# Reshaping a nanobody's interface with a Ner protein

The target is a Ner winged helix-turn-helix DNA-binding domain-containing protein, and the binder is a nanobody (VHH) of 120 residues.

Target sequence: MMNGKEVISADWHRIDIVAALHKRGMTMRGLSEDAGLKPDTLKNALARSYPKGERIIAGALNVDPASIWPSRYMRKAS

Starting nanobody: ELQLVESGGGLVQAGGSLTVSCAASGRIEGYRRVGWSRQAPGKERELVAGIKSDGGINYADTVKGRFTISRDNAKNTLYLQMNSLKPEDTAMYYCAAARPISRDLLELYWGQGTQVTVSG

Co-folded model of the target and the binder:
């Protein structure tokens, strides 16, 4: 009901996103192909807003996309 | 400290149109991202539309082609034009703005919201 202000975690660095996937035995290219995309398509989500790709990466990491990219979603992850 | 006030919500029949507005207490064009999110009862808040600091715009898939985000920088006002409204668009609509304050932290501002109810 009221206006609000909150300080939250910044977006993950792209290196940390890739590393998190690697720790789970995945790669960006493999994940892209498994989703039916060209091998280099999914990594566009690391550079710029790409909601479909963001959902795929976050799903693979079993987190809300807002946990990885709070600035793109303008909300706290749930 | 930025303050955001939404207005223009109301009751509208399915297929109708509505514009909601967000008045900001200061300049918003320098923020990393400004935009609209919405929350229906019992659901998570979801992004609807956003404008990046470079002017890039993106929309949730569920509203593409029906909603248009815009802003008037001279008036510090953000708009969401909603067309072809559906009952599932019923939600509290929040204006929001985000900017980095450090490498690890963001400042997120949001308004109190304006209710949009789509019947029919």
């Amino acid at each position: 009901m009221m206006n609000g202000k909150e300080v939250i975690s910044a977006d993950w660095h792209r290196i940390d996103i890739v590393a998190a996937l690697h720790k789970r035995g995945m790669t960006m290219r493999g994940l892209s192909e498994d989703a039916g995309l060209k091998p280099d398509t999914l990594k566009n989500a690391l550079a710029r807003s790409y909601p479909k790709g963001e959902r795929i990466i976050a799903g693979a990491l079993n987190v809300d996309p807002a946990s990885i990219w709070p600035s793109r979603y303008m909300r706290k992850a749930s | 400290e930025l303050q955001l006030v939404e207005s223009g919500g109301g009751l509208v029949q399915a297929g109708g149109s509505l514009t909601v507005s967000c008045a900001a207490s200061g300049r918003i064009e320098g923020y990393r991202r400004v935009g609209w999110s919405r929350q229906a009862p019992g659901k998570e808040r979801e992004l609807v539309a956003g404008i990046k600091s470079d002017g890039g715009i993106n929309y949730a898939d569920t509203v593409k082609g029906r909603f248009t985000i815009s802003r008037d920088n001279a008036k510090n006002t953000l708009y969401l034009q909603m067309n072809s409204l559906k009952p599932e668009d019923t939600a509290m609509y929040y204006c929001a703005a985000a900017r980095p304050i450090s490498r690890d932290l963001l400042e997120l501002y949001w308004g109190q919201g304006t209710q949009v109810t789509v019947s029919g």

The nanobody lays its CDR3 loop along a target strand, with D104, L106, L108 and framework W110 making backbone hydrogen bonds to target A10, I8, E6 and G4, respectively. Binder R33, A96 and L108 gather around target M74, while binder E107 and D61 form salt bridges with target K5 and R55.

All structures here are computed predictions, and all outcomes are calculated from their interfaces rather than measured. Numbering is sequential along each chain, without an antibody scheme, and residues belong to the binder unless marked as the target's. Each round makes replacements in the parent, the best design so far.

## Round 1: G35W and L106I

G35 in CDR1 only grazes target M74. L106 in CDR3 supplements its backbone bond by packing against target I8, A10, P70 and S71. With both replaced, the modelled interface deteriorates, and the parent stays.

No reliable pose emerges. Tryptophan may be too bulky or isoleucine the wrong shape, but this round cannot separate their effects.

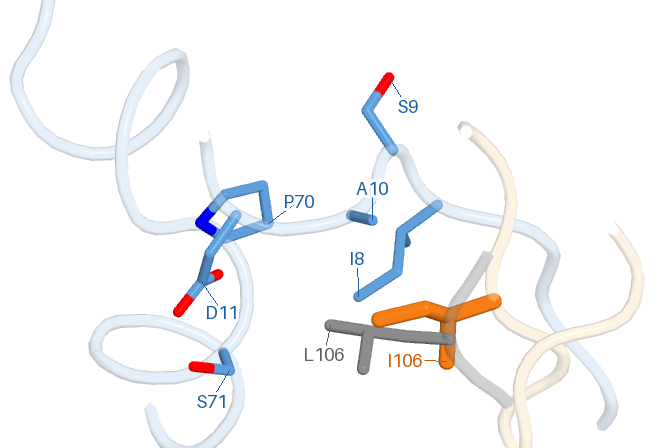
L106I, with the old side chain gray, the new one orange, and target I8, S9, A10, D11, P70 and S71 blue. Only one of the repeated predictions is pictured each time, with dashes for its possible hydrogen bonds; the text counts only contacts that most of the models share.

## Round 2: G56Y

G56 in CDR2 has no lasting contact with the target. Tyrosine leaves the modelled interface about the same and is not kept.

The ring reaches target R48, while L4 loses a backbone hydrogen bond to target N3. The gain and loss may offset each other.

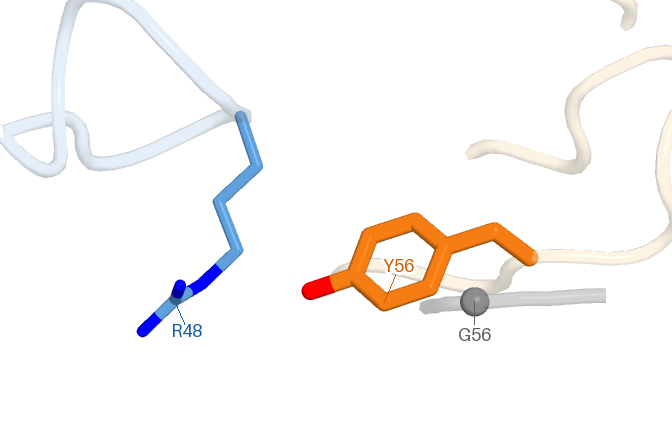
G56Y beside target R48.

## Round 3: L106V

L106, which lies against target I8, A10, P70 and S71, now changes alone. The modelled interface deteriorates, so leucine remains.

The pose is too uncertain to describe. Valine is shorter and branches closer to the backbone, so it plausibly cannot span the gap between the target's strand and helix.

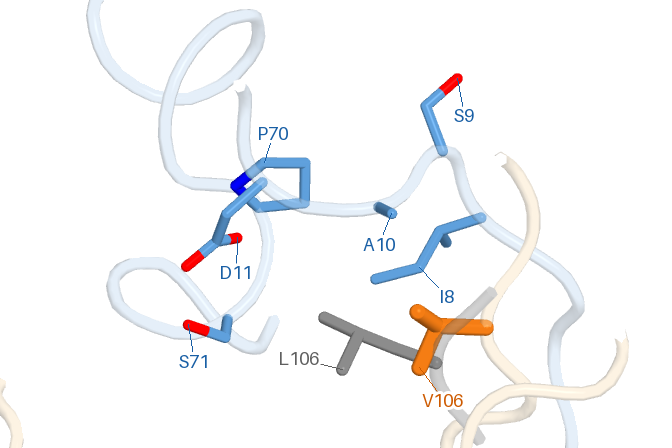
L106V with target I8 through D11, P70 and S71.

## Round 4: R33K

R33 in CDR1 rests against target R72 and M74, and lysine offers the same charge with a smaller tip. The modelled interface improves, making this design the parent.

K33 still touches target M74 and now donates a hydrogen bond to the backbone of target R72. Its compact amino group probably approaches that carbonyl more easily than arginine's broad tip. Elsewhere, M92 meets target M1 and L4 loses its bond to target N3.

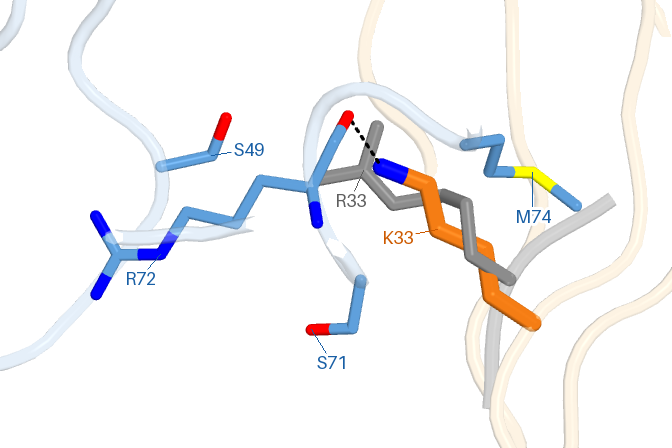
R33K near target S49, S71, R72 and M74.

## Round 5: G56Y

G56, still without a steady partner, becomes tyrosine again, this time alongside K33. The modelled interface is essentially unchanged, and the parent stands.

Y56 merely brushes target S49. Contacts shift elsewhere, with W110 gaining a bond to the backbone of target M2 and L108 leaving target R75, but bring no net benefit.

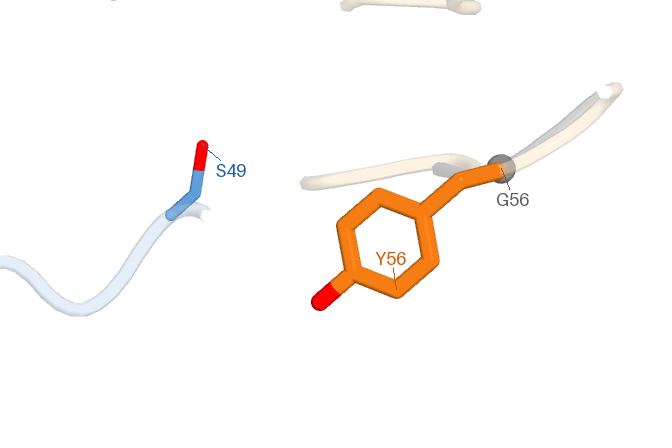
G56Y beside target S49.

## Round 6: K52Y, G56Y and I57T

None of these CDR2 residues consistently touches the target in the parent. When they change together, the modelled interface improves, and all three replacements are carried forward.

Y52 lies against target S49 and R72, Y56 meets target R48, and T57 finds no steady partner. Aromatic rings pack well along arginine side chains, which may explain the gain. G56Y alone made little difference, but no single replacement can be credited for the combined result.

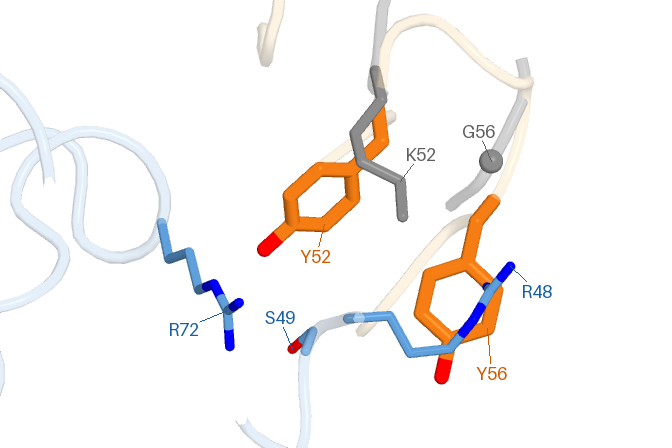
K52Y and G56Y with target R48, S49 and R72.

## Round 7: V34T and A98L

V34 in CDR1 scarcely reaches target M74, and A98 in CDR3 sits against target S71. The modelled interface improves with this pair, which joins the parent.

T34 remains marginal, whereas L98 covers both target S71 and M74. L47 also gains contact with target M74, and L106 with target S9 and A10, although Y52 loses its packing. Fuller burial of the nonpolar methionine is a likely reason, but neither replacement is tested alone.

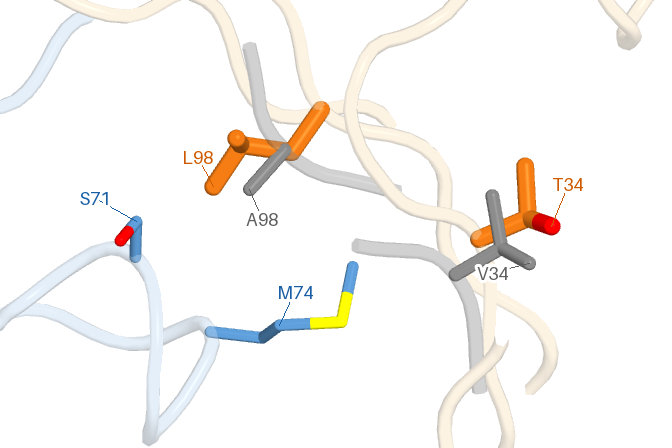
A98L and V34T with target S71 and M74.

## Round 8: L106Y

In this parent, L106 packs against target I8, S9, A10 and S71. With tyrosine there, the modelled interface deteriorates, and the replacement is dropped.

Y106 keeps the backbone bond and most of the packing but loses target S9, while L98 shifts from target M74 to target I8. The larger ring may disturb a space that leucine already fits.

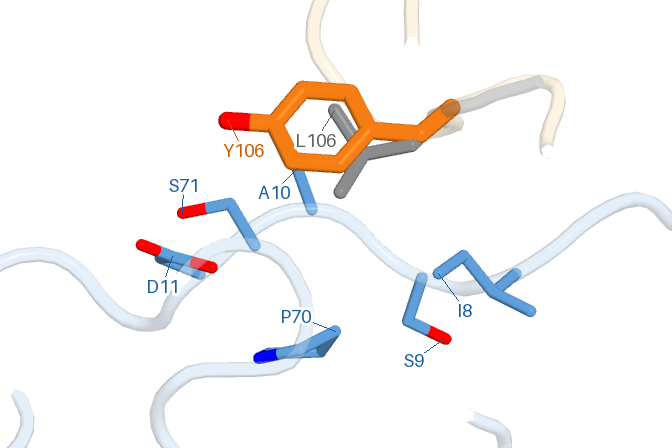
L106Y among target I8 through D11, P70 and S71.

## Round 9: L105Y

L105 in CDR3 leans on target V7. The modelled interface holds level with tyrosine, so the parent is retained.

Y105 touches the same valine, and elsewhere Y56 picks up target R48. The ring at 105 finds no new partner, suggesting that its extra surface goes unused.

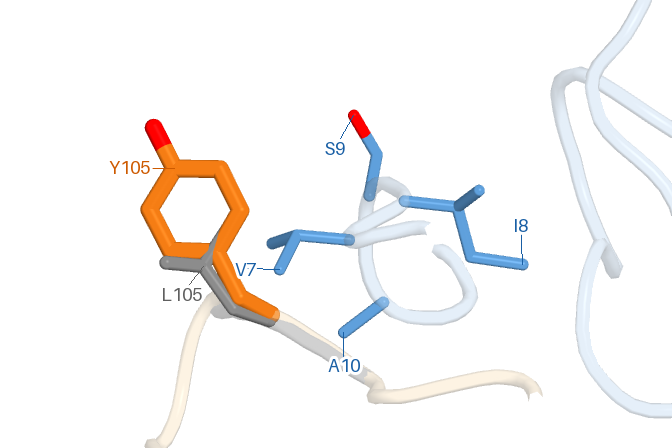
L105Y alongside target V7 through A10.

## Round 10: L105F

The same leucine against target V7 becomes phenylalanine, a ring without tyrosine's hydroxyl. There is no appreciable change in the modelled interface, and L105 stays.

F105 also rests on target V7. This position appears to accept several large side chains equally well.

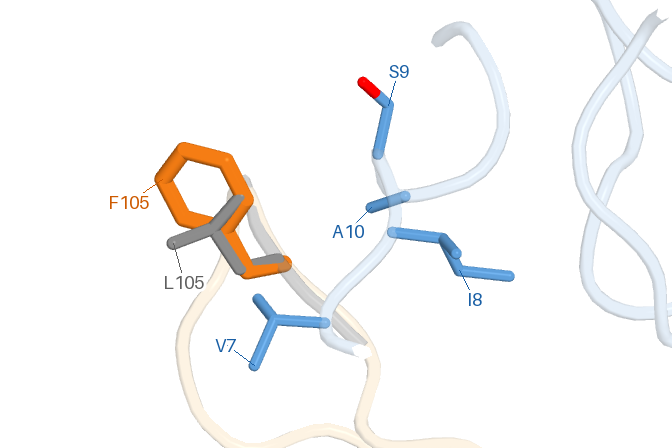
L105F alongside target V7 through A10.

## Round 11: N58D

N58 in CDR2 hydrogen-bonds to target S49, and aspartate has nearly the same shape with a negative charge. The modelled interface improves, and D58 enters the parent.

D58 keeps the bond and adds packing against target S49. Y52 also meets that serine, while Y56 bonds to its backbone and lies against target R48. The charge may suit a patch flanked by target R48 and R72, helping CDR2 settle.

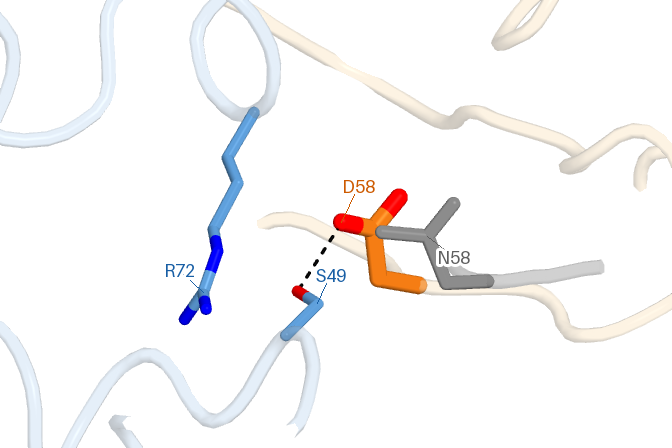
N58D with target S49 and R72.

## Round 12: D58Y

D58, bonded to and resting on target S49, gives way to a large neutral ring. The modelled interface deteriorates sharply, so aspartate is kept.

Y58 touches target S49 without the hydrogen bond and bonds instead to the backbone of target R72. K33 loses its own bond to that backbone, and L47 leaves target M74. Tyrosine seems to displace the lysine's interaction, a reminder that a new bond can come at the expense of an existing one.

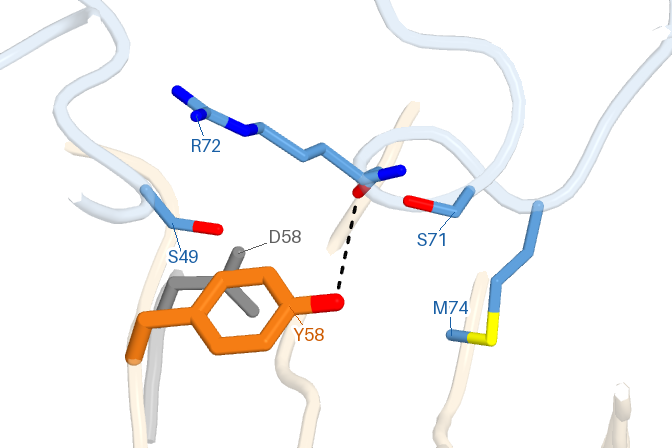
D58Y with target S49, S71, R72 and M74.

## Round 13: K33S

K33 bonds to the backbone of target R72 and lies along target M74. When it is shortened to serine, the modelled interface deteriorates greatly, and the parent stays.

S33 only skims target S71 and M74, probably lacking the reach for lysine's bond. The salt bridge from D61 to target R55 also disappears, as does the bond from Y56 to target S49.

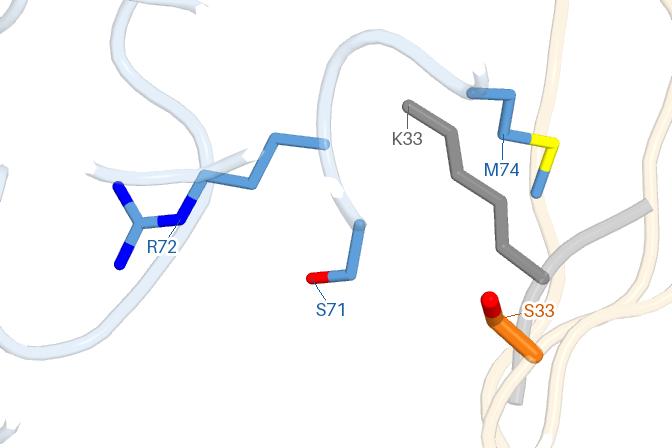
K33S near target S71, R72 and M74.

## Round 14: L106V and Y109K

In CDR3, L106 contacts target I8, S9, A10, P70 and S71, while Y109 rests on target K5. The modelled interface deteriorates, and neither replacement is kept.

V106 retains the backbone bond but loses target S9, P70 and S71, consistent with insufficient reach. K109 still touches target K5, bringing like charges together. Valine alone was unfavorable in round 3, but the lysine's share is unknown.

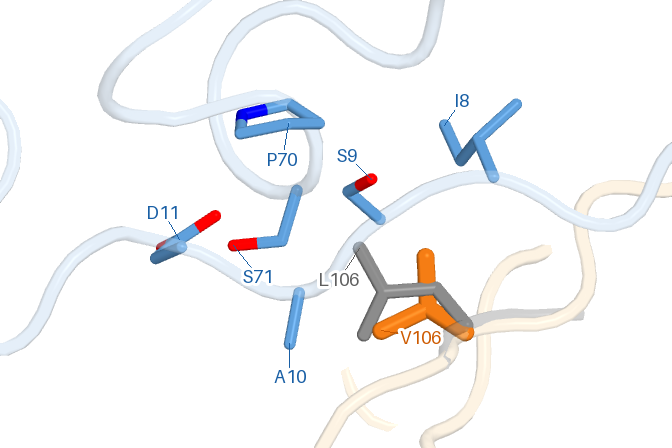
L106V with target I8 through D11, P70 and S71.

## Round 15: K33L

K33, with its bond to target R72 and packing against target M74, becomes a purely nonpolar residue. A large deterioration of the modelled interface follows, and lysine remains.

L33 preserves the methionine contact, but its side chain cannot donate a hydrogen bond. Y52 and Y56 also lose contacts around target R48 and S49. Packing alone appears insufficient here.

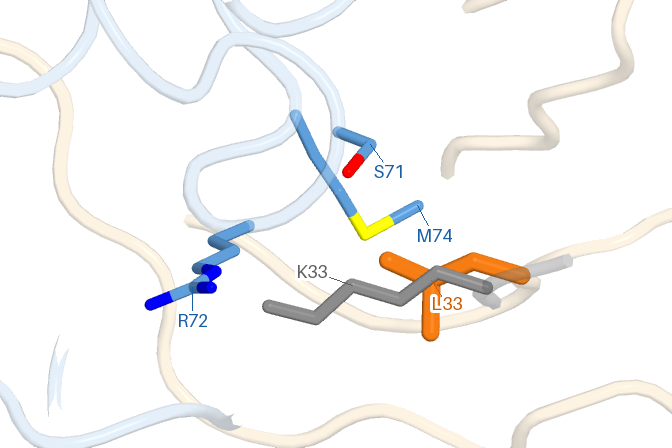
K33L near target S71, R72 and M74.

## Round 16: E107D

E107 in CDR3 packs against target K5 and forms a salt bridge with it. With the shorter aspartate, the modelled interface stays much as it was, and the parent is unchanged.

D107 gives up the packing but keeps the salt bridge, suggesting that the extra length contributes little.

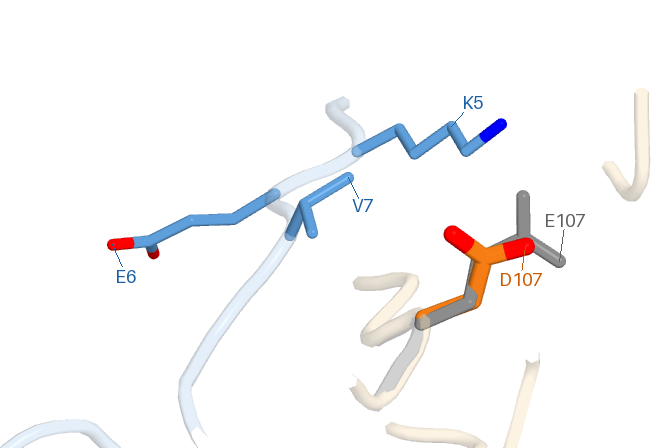
E107D beside target K5, E6 and V7.

## Round 17: K33Q

Glutamine, a fairly long but neutral hydrogen-bond donor, takes the place of K33 against target R72 and M74. The modelled interface deteriorates markedly, so the replacement is discarded.

Q33 touches target M74 but misses the bond to target R72. Y56 loses its bond to target S49, and D61 its salt bridge. Considering arginine, serine and leucine too, the site seems to need lysine's combination of reach, charge and compact tip.

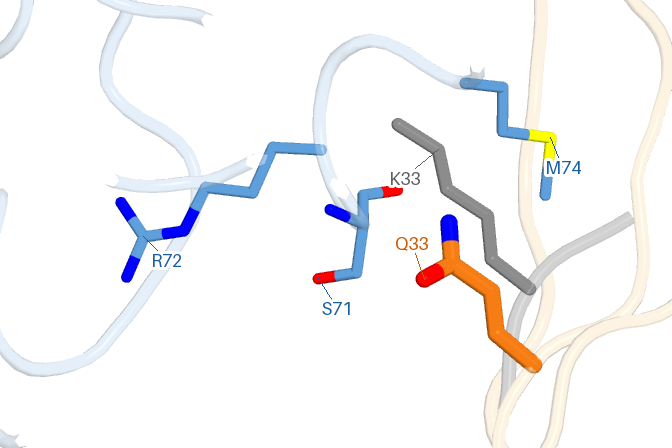
K33Q near target S71, R72 and M74.

## Round 18: L108P

L108 in CDR3 pairs its backbone with target E6 and sets its side chain against target M74. With proline, the modelled interface deteriorates severely, and leucine is retained.

No dependable pose is available to explain the loss. Proline lacks a backbone amide hydrogen and fits strands poorly, so it probably disrupts the pairing.

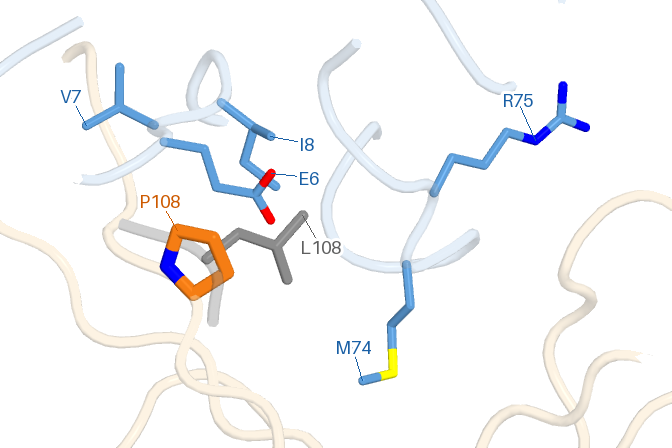
L108P with target E6, V7, I8, M74 and R75.

## The resulting design

The best design is the parent from round 11, carrying R33K, V34T, K52Y, G56Y, I57T, N58D and A98L. Its modelled interface is greatly improved over the start and is predicted with confidence, though actual binding is untested.

Final nanobody: ELQLVESGGGLVQAGGSLTVSCAASGRIEGYRKTGWSRQAPGKERELVAGIYSDGYTDYADTVKGRFTISRDNAKNTLYLQMNSLKPEDTAMYYCAALRPISRDLLELYWGQGTQVTVSG

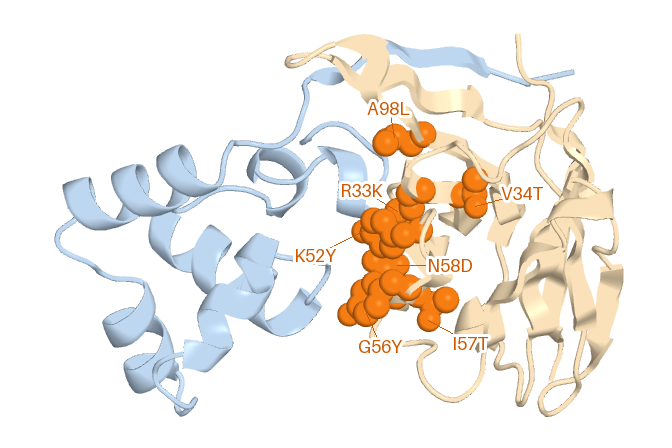
The whole final complex, with the target pale blue, the binder pale orange and side chains that differ from the start as orange spheres.

## What this target wants from a binder

The predictions favor an extended stretch from binder 104 to 110 whose backbone pairs with target G4, E6, I8 and A10. Leucine is preferred at 106, where it bridges the target's strand and helix. Its neighbors are more tolerant: leucine or an aromatic ring serves at 105 against target V7, and either acidic residue at 107 against target K5.

Around target M74, the favored design places nonpolar L47, A96, L98 and L108, although L98 is only assessed together with T34. Lysine is strongly preferred at 33, where it bonds to the backbone of target R72. In CDR2, the predictions favor a small acidic side chain at 58 facing target S49, accompanied by tyrosines at 52 and 56, which arrive as a group with T57.

The models argue against shorter or neutral side chains at 33, a bulky ring at 58, valine or tyrosine at 106, and proline at 108 in the paired strand.